Antibody Fv mutants against a Sphingomonas rhodanese-like domain-containing protein

Target, a rhodanese-like domain-containing protein from Sphingomonas sp. (residues unprefixed): MPKPLLSLTPEAVEARLRQGHALLIDIREDDEFARRHIAGSVSCPLSRFSAAALPERPGIDVVFLCRSGMRTATNAARLAEPVAGQGYVLEGGLD

Starting Fv (heavy chain H:, light chain L:, each numbered sequentially): VH: QVQLVESGGGSVQPGRSLRLSCEASGFTFSTALMHWVRQPPGKGLEWVSSILGNDDRIAYADSVKGRFTISRDNARNSLYLQMNSLRLEDTAFYYCAKAATRGLVIILLPKYWGQGTLVTVSS VL: QSVLTQPPSASGTPGQRVTISCSGSSSNIGLNGAYWYQQLPGTAPKLLIYRNNKRPSGVPDRFSGSRSGTSASLAISGLRSEDEADYYCAARDSSSDLAAVFGTGTKVTVL

Modelled complex:
């Protein structure tokens, strides 16, 4: 049974990052990440996404992002599967 | 087309129990975020409980915690609210509601609502 | 459980602009944005605005929303008699992923 992801506003994600309770996972491809990305985000391109690519950090919310939110919505089941608890998506992607 | 139909409302005495049902159609029920929201006659909306469909994650309003139990039956596409130890202040229309989604990403508070079922608690 | 505060009533004449305020906190509107519902007499609520200022398909553009800090506002421009209804703001509550809170409600009367 695929797990749903919960959408978070940019403000909600920022608050969790400031508290050290979240990590942003950028699923865009390497060339997109190299051109522009959110500082502190982790590159895990969708083309090679796996559970091994996710950091092992207990108590940290995993928040996925792409450019617009479309790739995270389309691939939600695959992205959510390796997350131990509830996974999240940054609303609107990179912006 | 999303449809939600509540049933099971009625009149009961304080301290008694009642079970509400919501029959759902037009969407994948097993992964939906579902809500119960109530409205005392002539008064405002009050969130009661929610259940995320795939792993039974549940939340309750403080006013009903310990007395109400939300549950679901995915084989029957049905959402339930078991209401025990009913009080006068539980008198309300009870709505079944579904959050909007974009694929498996849950985006919105309730978007789709049933028509409600009336629960009256009186002595 | 918290509640979002709204004025109990608002009124206007046809064609006027009516605004409804909604006062919340950083743990609800501030972090999670505001939603607005219209409830016509005898009916279930209808979603008018989500995530502060977005309209679902089928909602007229004379309904608009905004958020400033921990407060939100719904505006109805070009007021019509069919806009006479109760209006509720709502937000997710950061106490859990599933919790929600509704406003106290505002009855809009068209004079």
């Amino acid at each position: 049974m695929p797990k749903p992801l919960l959408s978070l506003t940019p403000e909600a994600v920022e608050a969790r990052l400031r508290q050290g309770h979240a990590l942003l996972i950028d699923i865009r491809e390497d060339d997109e990440f190299a051109r522009r990305h959110i500082a502190g985000s982790v590159s895990c391109p969708l083309s090679r996404f796996s559970a091994a690519a996710l950091p092992e950090r207990p108590g940290i919310d995993v928040v996925f992002l792409c450019r617009s939110g479309m790739r995270t919505a389309t691939n939600a089941a695959r992205l959510a599967e390796p997350v131990a608890g509830q996974g999240y998506v940054l609303e609107g992607g990179l912006d | 087309q999303v449809q939600l139909v509540e049933s099971g409302g009625g009149s009961v005495q304080p301290g008694r129990s009642l079970r509400l049902s919501c029959e759902a159609s037009g969407f994948t029920f097993s992964t939906a975020l579902m809500h119960w929201v109530r409205q005392p006659p002539g008064k405002g909306l009050e969130w009661v409980s929610s259940i995320l469909g795939n792993d039974d994650r549940i939340a309750y309003a403080d006013s009903v915690k310990g007395r109400f139990t939300i549950s679901r039956d995915n084989a029957r596409n049905s959402l339930y609210l078991q209401m025990n130890s009913l009080r006068l202040e539980d008198t309300a229309f009870y709505y079944c509601a579904k959050a909007a989604t974009r694929g498996l990403v849950i985006i919105l508070l309730p978007k789709y609502w049933g028509q409600g079922t009336l629960v009256t608690v009186s002595s | 459980q918290s509640v979002l505060t709204q004025p109990p009533s608002a009124s206007g004449t046809p064609g006027q602009r009516v605004t409804i305020s909604c006062s919340g906190s950083s743990s609800n509107i501030g972090l999670n944005g505001a939603y607005w519902y219209q409830q016509l007499p005898g009916t279930a609520p209808k979603l008018l605005i989500y995530r502060n200022n977005k309209r679902p398909s089928g909602v007229p553009d004379r309904f608009s929303g905004s958020r400033s800090g921990t407060s939100a506002s719904l505006a109805i421009s070009g007021l019509r008699s069919e806009d006479e209804a109760d209006y509720y703001c709502a937000a997710r509550d950061s106490s859990s992923d599933l919790a929600a809170v509704f406003g106290t409600g505002t009855k809009v009367t068209v004079l």

All structures and effects on binding are computational predictions, not measurements.

1. The H:S30A/H:L52F/L:D97M change is predicted to hurt binding severely. In the parent, L:Asp97 of CDR-L3 forms a salt bridge with Arg16, hydrogen-bonds to Tyr88 and lies against Leu6. H:Ser30 touches Met1, and H:Leu52 touches Pro4. The mutant cannot be placed reliably on the target. Methionine lacks the carboxylate behind those polar contacts, a plausible cause, although the heavy-chain changes may contribute.

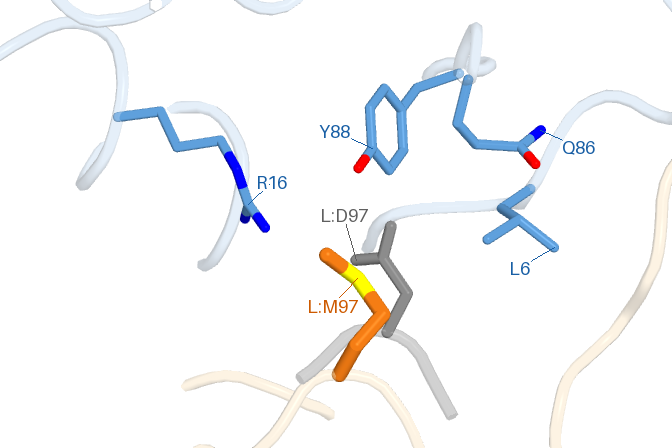
L:D97M near Leu6, Arg16 and Tyr88, with the old side chain gray, the new one orange and target residues blue. Only one of the repeated predictions is pictured each time, with dashes for its possible hydrogen bonds; the text counts only contacts that most of the models share.

2. With H:R102Q/H:V105P in CDR-H3, predicted binding drops sharply. H:Arg102 rests on helical Ala73, while H:Val105 sits among Leu5, Ser7, Ala73 and Val89. No dependable complex emerges for the mutant. Proline may distort the stretch where its neighbors, H:Leu104 and H:Ile106, pair with the target backbone.

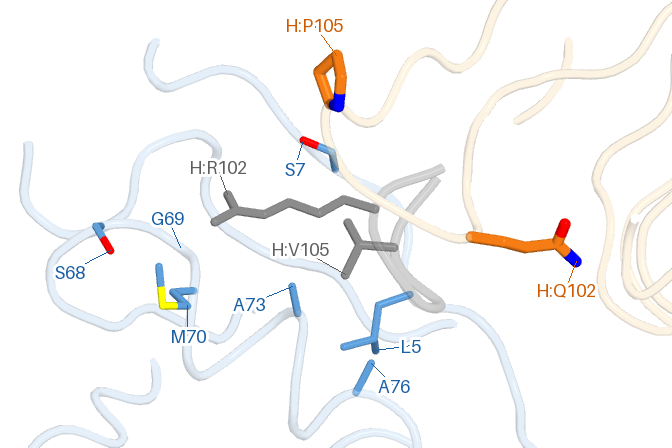
H:R102Q/H:V105P, laid onto the parent's pose, with Leu5, Ser7 and Ala73.

3. The L:K54R/L:D97P mutant is computed to be far less able to bind, and its position on the target is uncertain. L:Lys54 of CDR-L2 only grazes Glu91, and arginine preserves its charge. Suspicion therefore falls on L:Pro97, which constrains the loop and, like methionine, cannot reproduce the polar bonds to Arg16 and Tyr88.

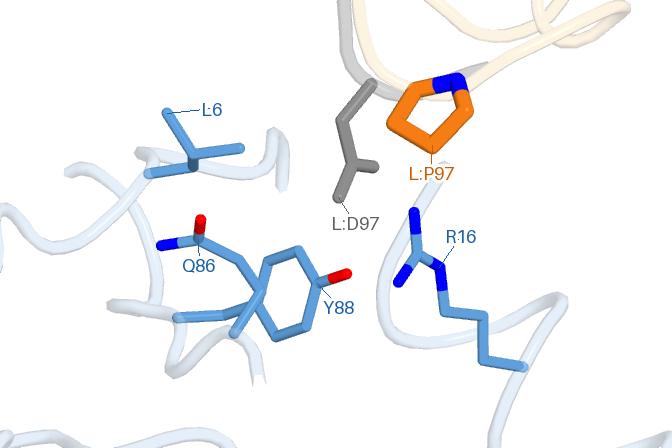
L:D97P, laid onto the parent's pose, with Leu6, Arg16 and Tyr88.

4. The H:I106V/H:I107Y mutant is predicted to bind more avidly than the parent, which it replaces. H:Val106 keeps the backbone hydrogen bonds to Leu5 and Ser7 and the contact with Leu6, but gives up Pro4. Where H:Ile107 merely brushed Ser7, tyrosine lies against both Ser7 and Glu91. Its longer, polar-tipped side chain may suit this hydrophilic patch. Elsewhere L:Leu31 gains Ala15, while H:Ser30 loses Met1 and H:Val105 loses Leu5.

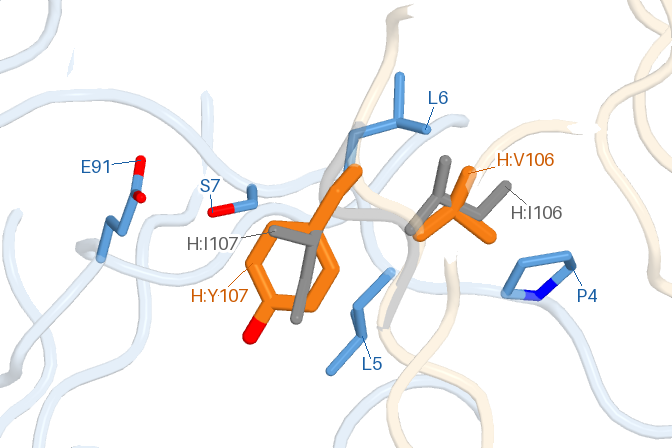
H:I106V/H:I107Y with Pro4, Leu5, Leu6, Ser7 and Glu91.

5. Engagement of the target by the H:L52Y/H:R102K mutant is predicted to wane markedly, and no binding mode is well defined. H:Leu52 of CDR-H2 makes nonpolar contact with Pro4 and Leu6, where an aromatic ring may be too bulky. Lysine keeps the charge of H:Arg102 but lacks the flat guanidinium group, and might fit differently over Ala73.

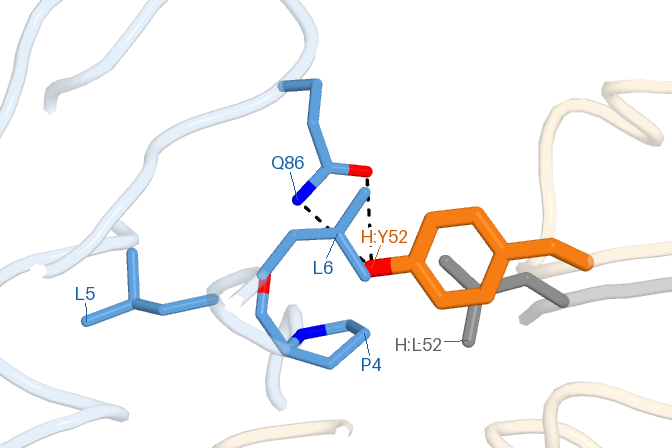
H:L52Y with Pro4, Leu6 and Gln86.

6. The H:L104I/L:L31W change is expected to be very damaging to binding. H:Leu104 contacts Pro2, Ala76 and Ala77 and pairs with the Leu5 backbone. L:Leu31 of CDR-L1 bonds to Thr9 through its backbone and lies against Glu11 and Ala15 on a helix. The mutant has no trustworthy placement. Branching next to the backbone at H:104, or the large indole at L:31, could disturb these fits.

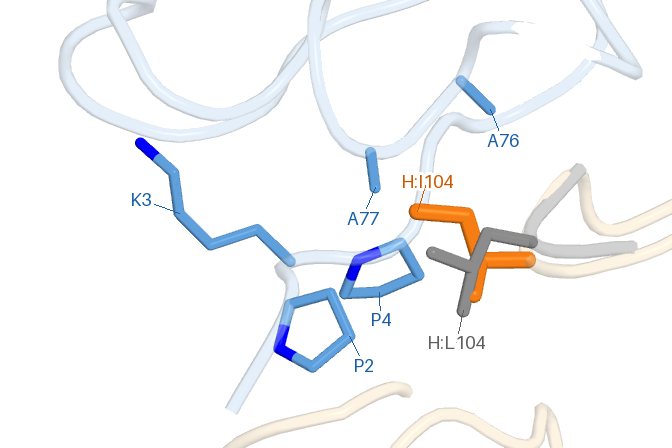
H:L104I with Pro2, Ala76 and Ala77.

7. With H:L52N/L:L31V, modelled binding goes down. H:Asn52 abandons Pro4 and Leu6 and only skims Gln86, and H:Arg57 loses its hydrogen bond to Gln86. L:Val31 retains the backbone bond to Thr9 but no longer reaches Glu11 or Ala15. Both changes give up nonpolar surface, which probably explains the decline.

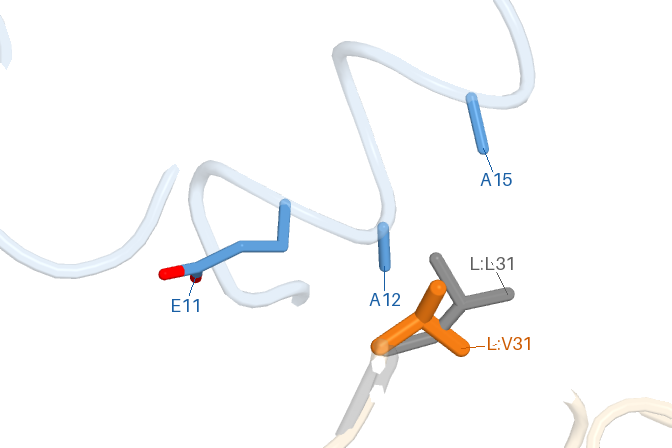
L:L31V with Glu11, Ala12 and Ala15.

8. The H:N54D/H:L104G mutant is predicted to be better able to bind and becomes the parent. H:Asp54 settles against Met1, which asparagine hardly reached. H:Gly104 sheds the leucine contacts with Pro2, Ala76 and Ala77, but keeps the backbone bond to Leu5 and adds another to Ala73. H:Arg102 now hydrogen-bonds to the Ser68 backbone and touches Gly69, although L:Leu31 loses Ala15. Removing a side chain may let CDR-H3 approach the Ala73 helix more closely, but the share due to H:Asp54 is unknown.

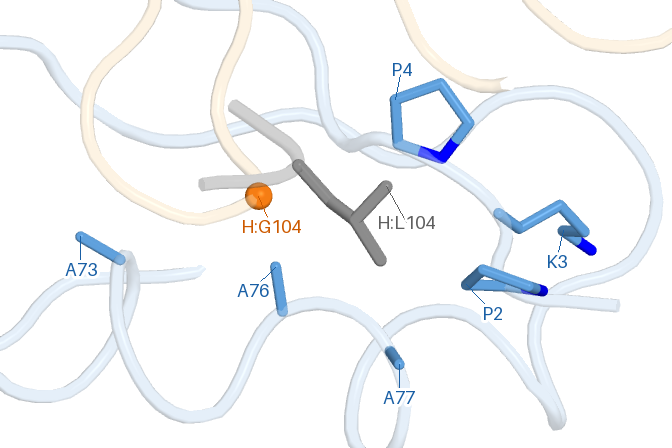
H:L104G with Pro2, Ala73, Ala76 and Ala77.

9. The H:G103A/H:Y107F mutant is expected to bind far less avidly than the parent, and the model cannot settle on a complex. H:Gly103 has only marginal contact with Ala73, and H:Tyr107 lies on Ser7 and Glu91. These contacts do not explain so large a loss. The loop may need glycine's backbone freedom, or the polar patch may favor the tyrosine hydroxyl.

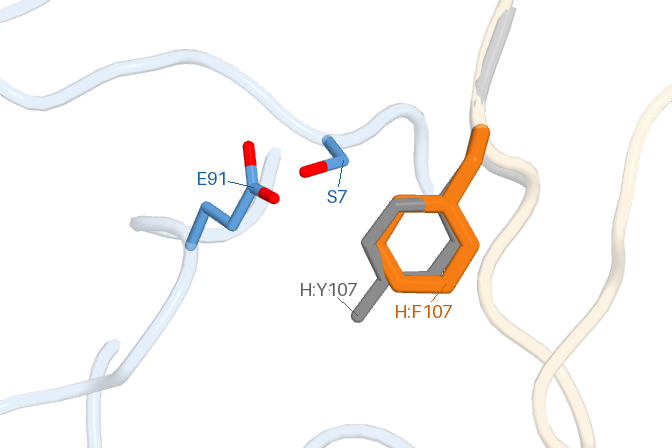
H:Y107F with Ser7 and Glu91.

10. Engagement by the H:L52W/L:L31F mutant is predicted to fall steeply, leaving its orientation unresolved. Aromatic rings replace the leucines that touch Pro4 and Glu11, respectively. Like phenylalanine and tyrosine before it, tryptophan at H:52 accompanies a large loss. This suggests limited room beside Pro4, though each was paired with other changes.

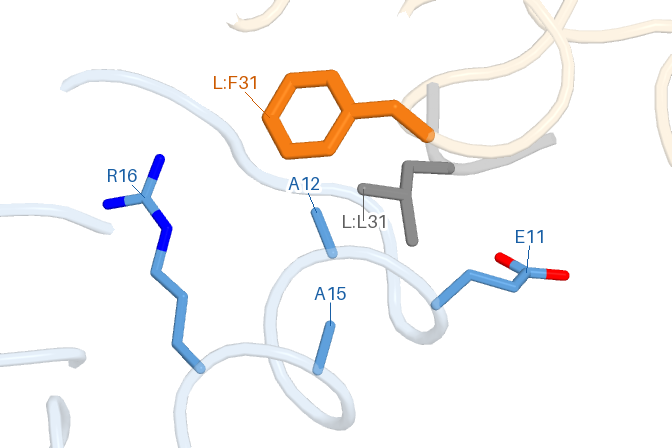
L:L31F, laid onto the parent's pose, with Glu11, Ala12, Ala15 and Arg16.

11. The H:L108Y/L:N32R change is predicted to impair binding greatly, with no credible arrangement of the complex. H:Leu108 contacts Leu6 on the target strand, and L:Asn32 lies just within reach of Thr9 and Ala12. Both replacements are larger and may crowd the interface. Arginine could also bring positive charge close to Arg16.

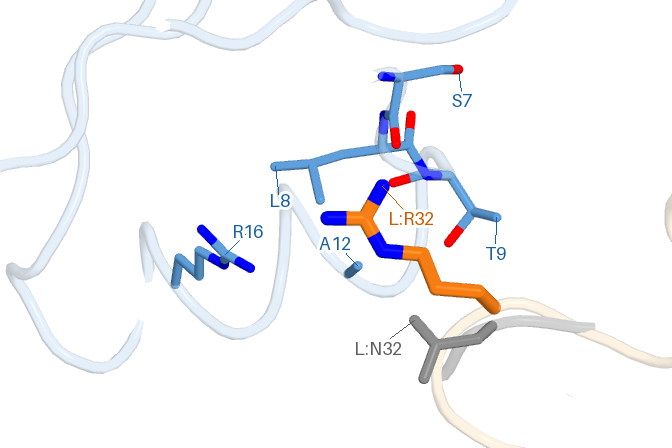
L:N32R, laid onto the parent's pose, with Thr9, Ala12 and Arg16.

12. With H:V105Y/H:L108W, computed binding goes down heavily, and the mutant's placement is again unreliable. H:Val105 fits among Ser7, Ala73 and Val89, and H:Leu108 meets Leu6. Large rings on either side of H:Val106 might hold the loop too far from the strand for backbone pairing.

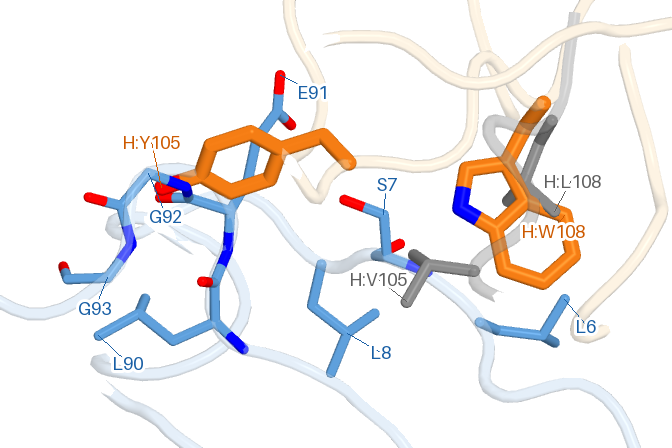
H:V105Y/H:L108W, laid onto the parent's pose, with Leu6, Ser7 and Glu91.

13. The H:R57N/H:L108Q/L:S96N mutant is computed to be better able to bind and is carried forward. H:Asn57 preserves the hydrogen bond to Gln86 without arginine's additional packing. H:Gln108 trades the Leu6 contact for a hydrogen bond to the Ser7 backbone, and L:Leu31 regains Ala15. Neither serine nor asparagine at L:96 contacts the target consistently. The slender amide at H:108 plausibly suits the strand's exposed backbone, but its effect is not isolated.

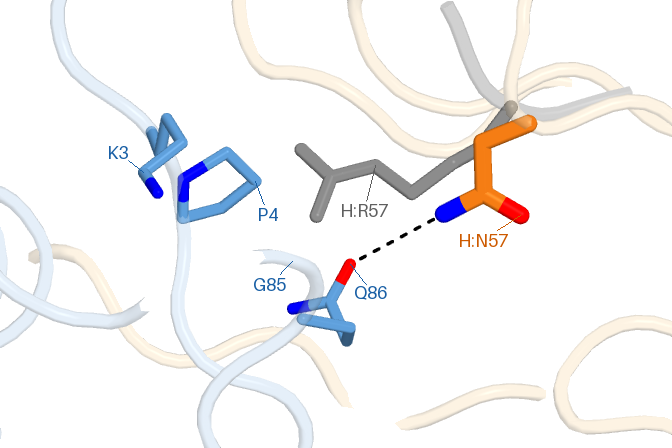
H:R57N with Pro4, Gly85 and Gln86.

14. The H:R102Q/H:G104R/L:N32Y mutant is expected to bind less avidly than the parent. H:Gln102 still touches Ala73 but loses the bond to Ser68. H:Arg104 reaches Pro2 and Ala77 and stays paired with Leu5, but forfeits the backbone bond to Ala73. L:Tyr32 rests on Ala12, H:Gln108 touches Leu6 and L:Arg92 bonds to the Ser7 backbone, while L:Leu31 loses Ala15. The new contacts apparently do not make up for the weaker hold around Ser68 and Ala73.

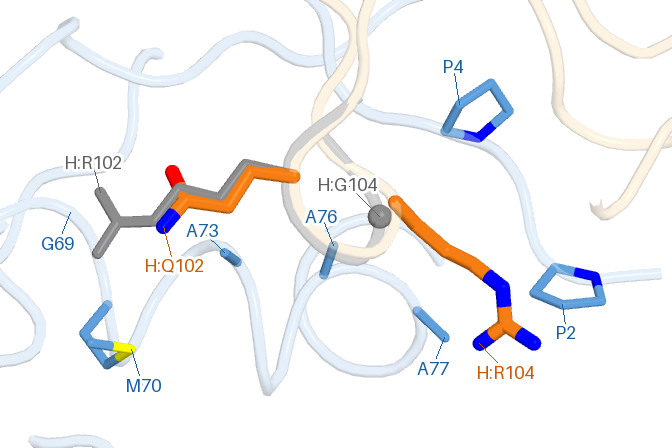
H:R102Q/H:G104R with Pro2, Gly69, Ala73 and Ala77.

15. Engagement by the H:L52I/H:V105Q/L:L31M mutant is predicted to weaken substantially. H:Ile52 keeps Pro4 but loses Leu6. H:Gln105 leaves Ser7, retains Ala73 and Val89, and hydrogen-bonds to Thr72 and the Gly69 backbone. L:Met31 shifts from Glu11 to Ala12, keeping Ala15 and the Thr9 bond. The contacts alone do not account for the size of the loss. One possibility is that burying an amide in valine's largely nonpolar site costs more than its hydrogen bonds return.

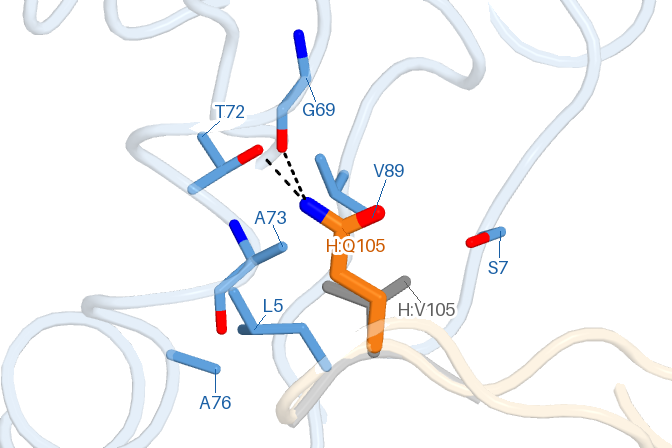
H:V105Q with Ser7, Gly69, Thr72, Ala73 and Val89.

16. The H:R102Y/L:L31Y change is predicted to hurt binding. L:Tyr31 retains leucine's contacts with Thr9, Glu11 and Ala15, so an aromatic ring can be accommodated here. H:Tyr102 stays on Ala73 but loses the hydrogen bond to the Ser68 backbone. As with glutamine in mutant 14, that missing bond is a likely contributor.

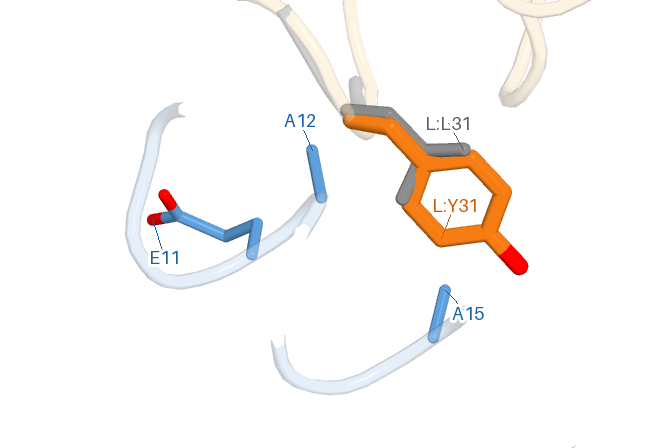
L:L31Y with Glu11, Ala12 and Ala15.

The best design overall is mutant 13, which carries H:N54D/H:R57N/H:L104G/H:I106V/H:I107Y/H:L108Q/L:S96N. It is predicted to bind far better than the starting Fv, and its modelled interface is moderately confident.

Final Fv: VH: QVQLVESGGGSVQPGRSLRLSCEASGFTFSTALMHWVRQPPGKGLEWVSSILGDDDNIAYADSVKGRFTISRDNARNSLYLQMNSLRLEDTAFYYCAKAATRGGVVYQLPKYWGQGTLVTVSS VL: QSVLTQPPSASGTPGQRVTISCSGSSSNIGLNGAYWYQQLPGTAPKLLIYRNNKRPSGVPDRFSGSRSGTSASLAISGLRSEDEADYYCAARDSSNDLAAVFGTGTKVTVL

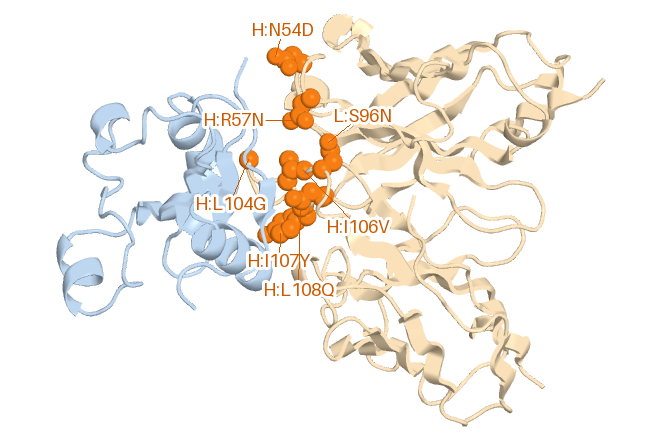
The whole final complex, with the target pale blue, the binder pale orange and side chains that differ from the start as orange spheres.

The predictions favor a CDR-H3 that runs closely along target residues Leu5 to Ser7, held by backbone hydrogen bonds from H:104 and H:106. The preferred loop has arginine at H:102 to reach the Ser68 backbone, glycines at H:103 and H:104 beside Ala73, and compact valines at H:105 and H:106. Tyrosine at H:107 covers Ser7 and Glu91, and glutamine at H:108 bonds to the strand.

Around this core, the predictions favor leucine at H:52 against Pro4 and Leu6, a hydrogen-bonding side chain at H:57 for Gln86, and leucine at L:31 against the Glu11 helix. The light chain supplies complementary charge, with L:Asp97 meeting Arg16 and Tyr88. L:Arg51 and framework L:Arg67 form salt bridges with Glu91 and Glu11, respectively, though neither was varied.

The predictions disfavor aromatic rings at H:52, H:105 and H:108, proline or glutamine at H:105, side chains at H:104, and replacement of H:Arg102 or L:Asp97. Because every mutant combines changes, these preferences are inferred from groups of changes and are not established for single positions.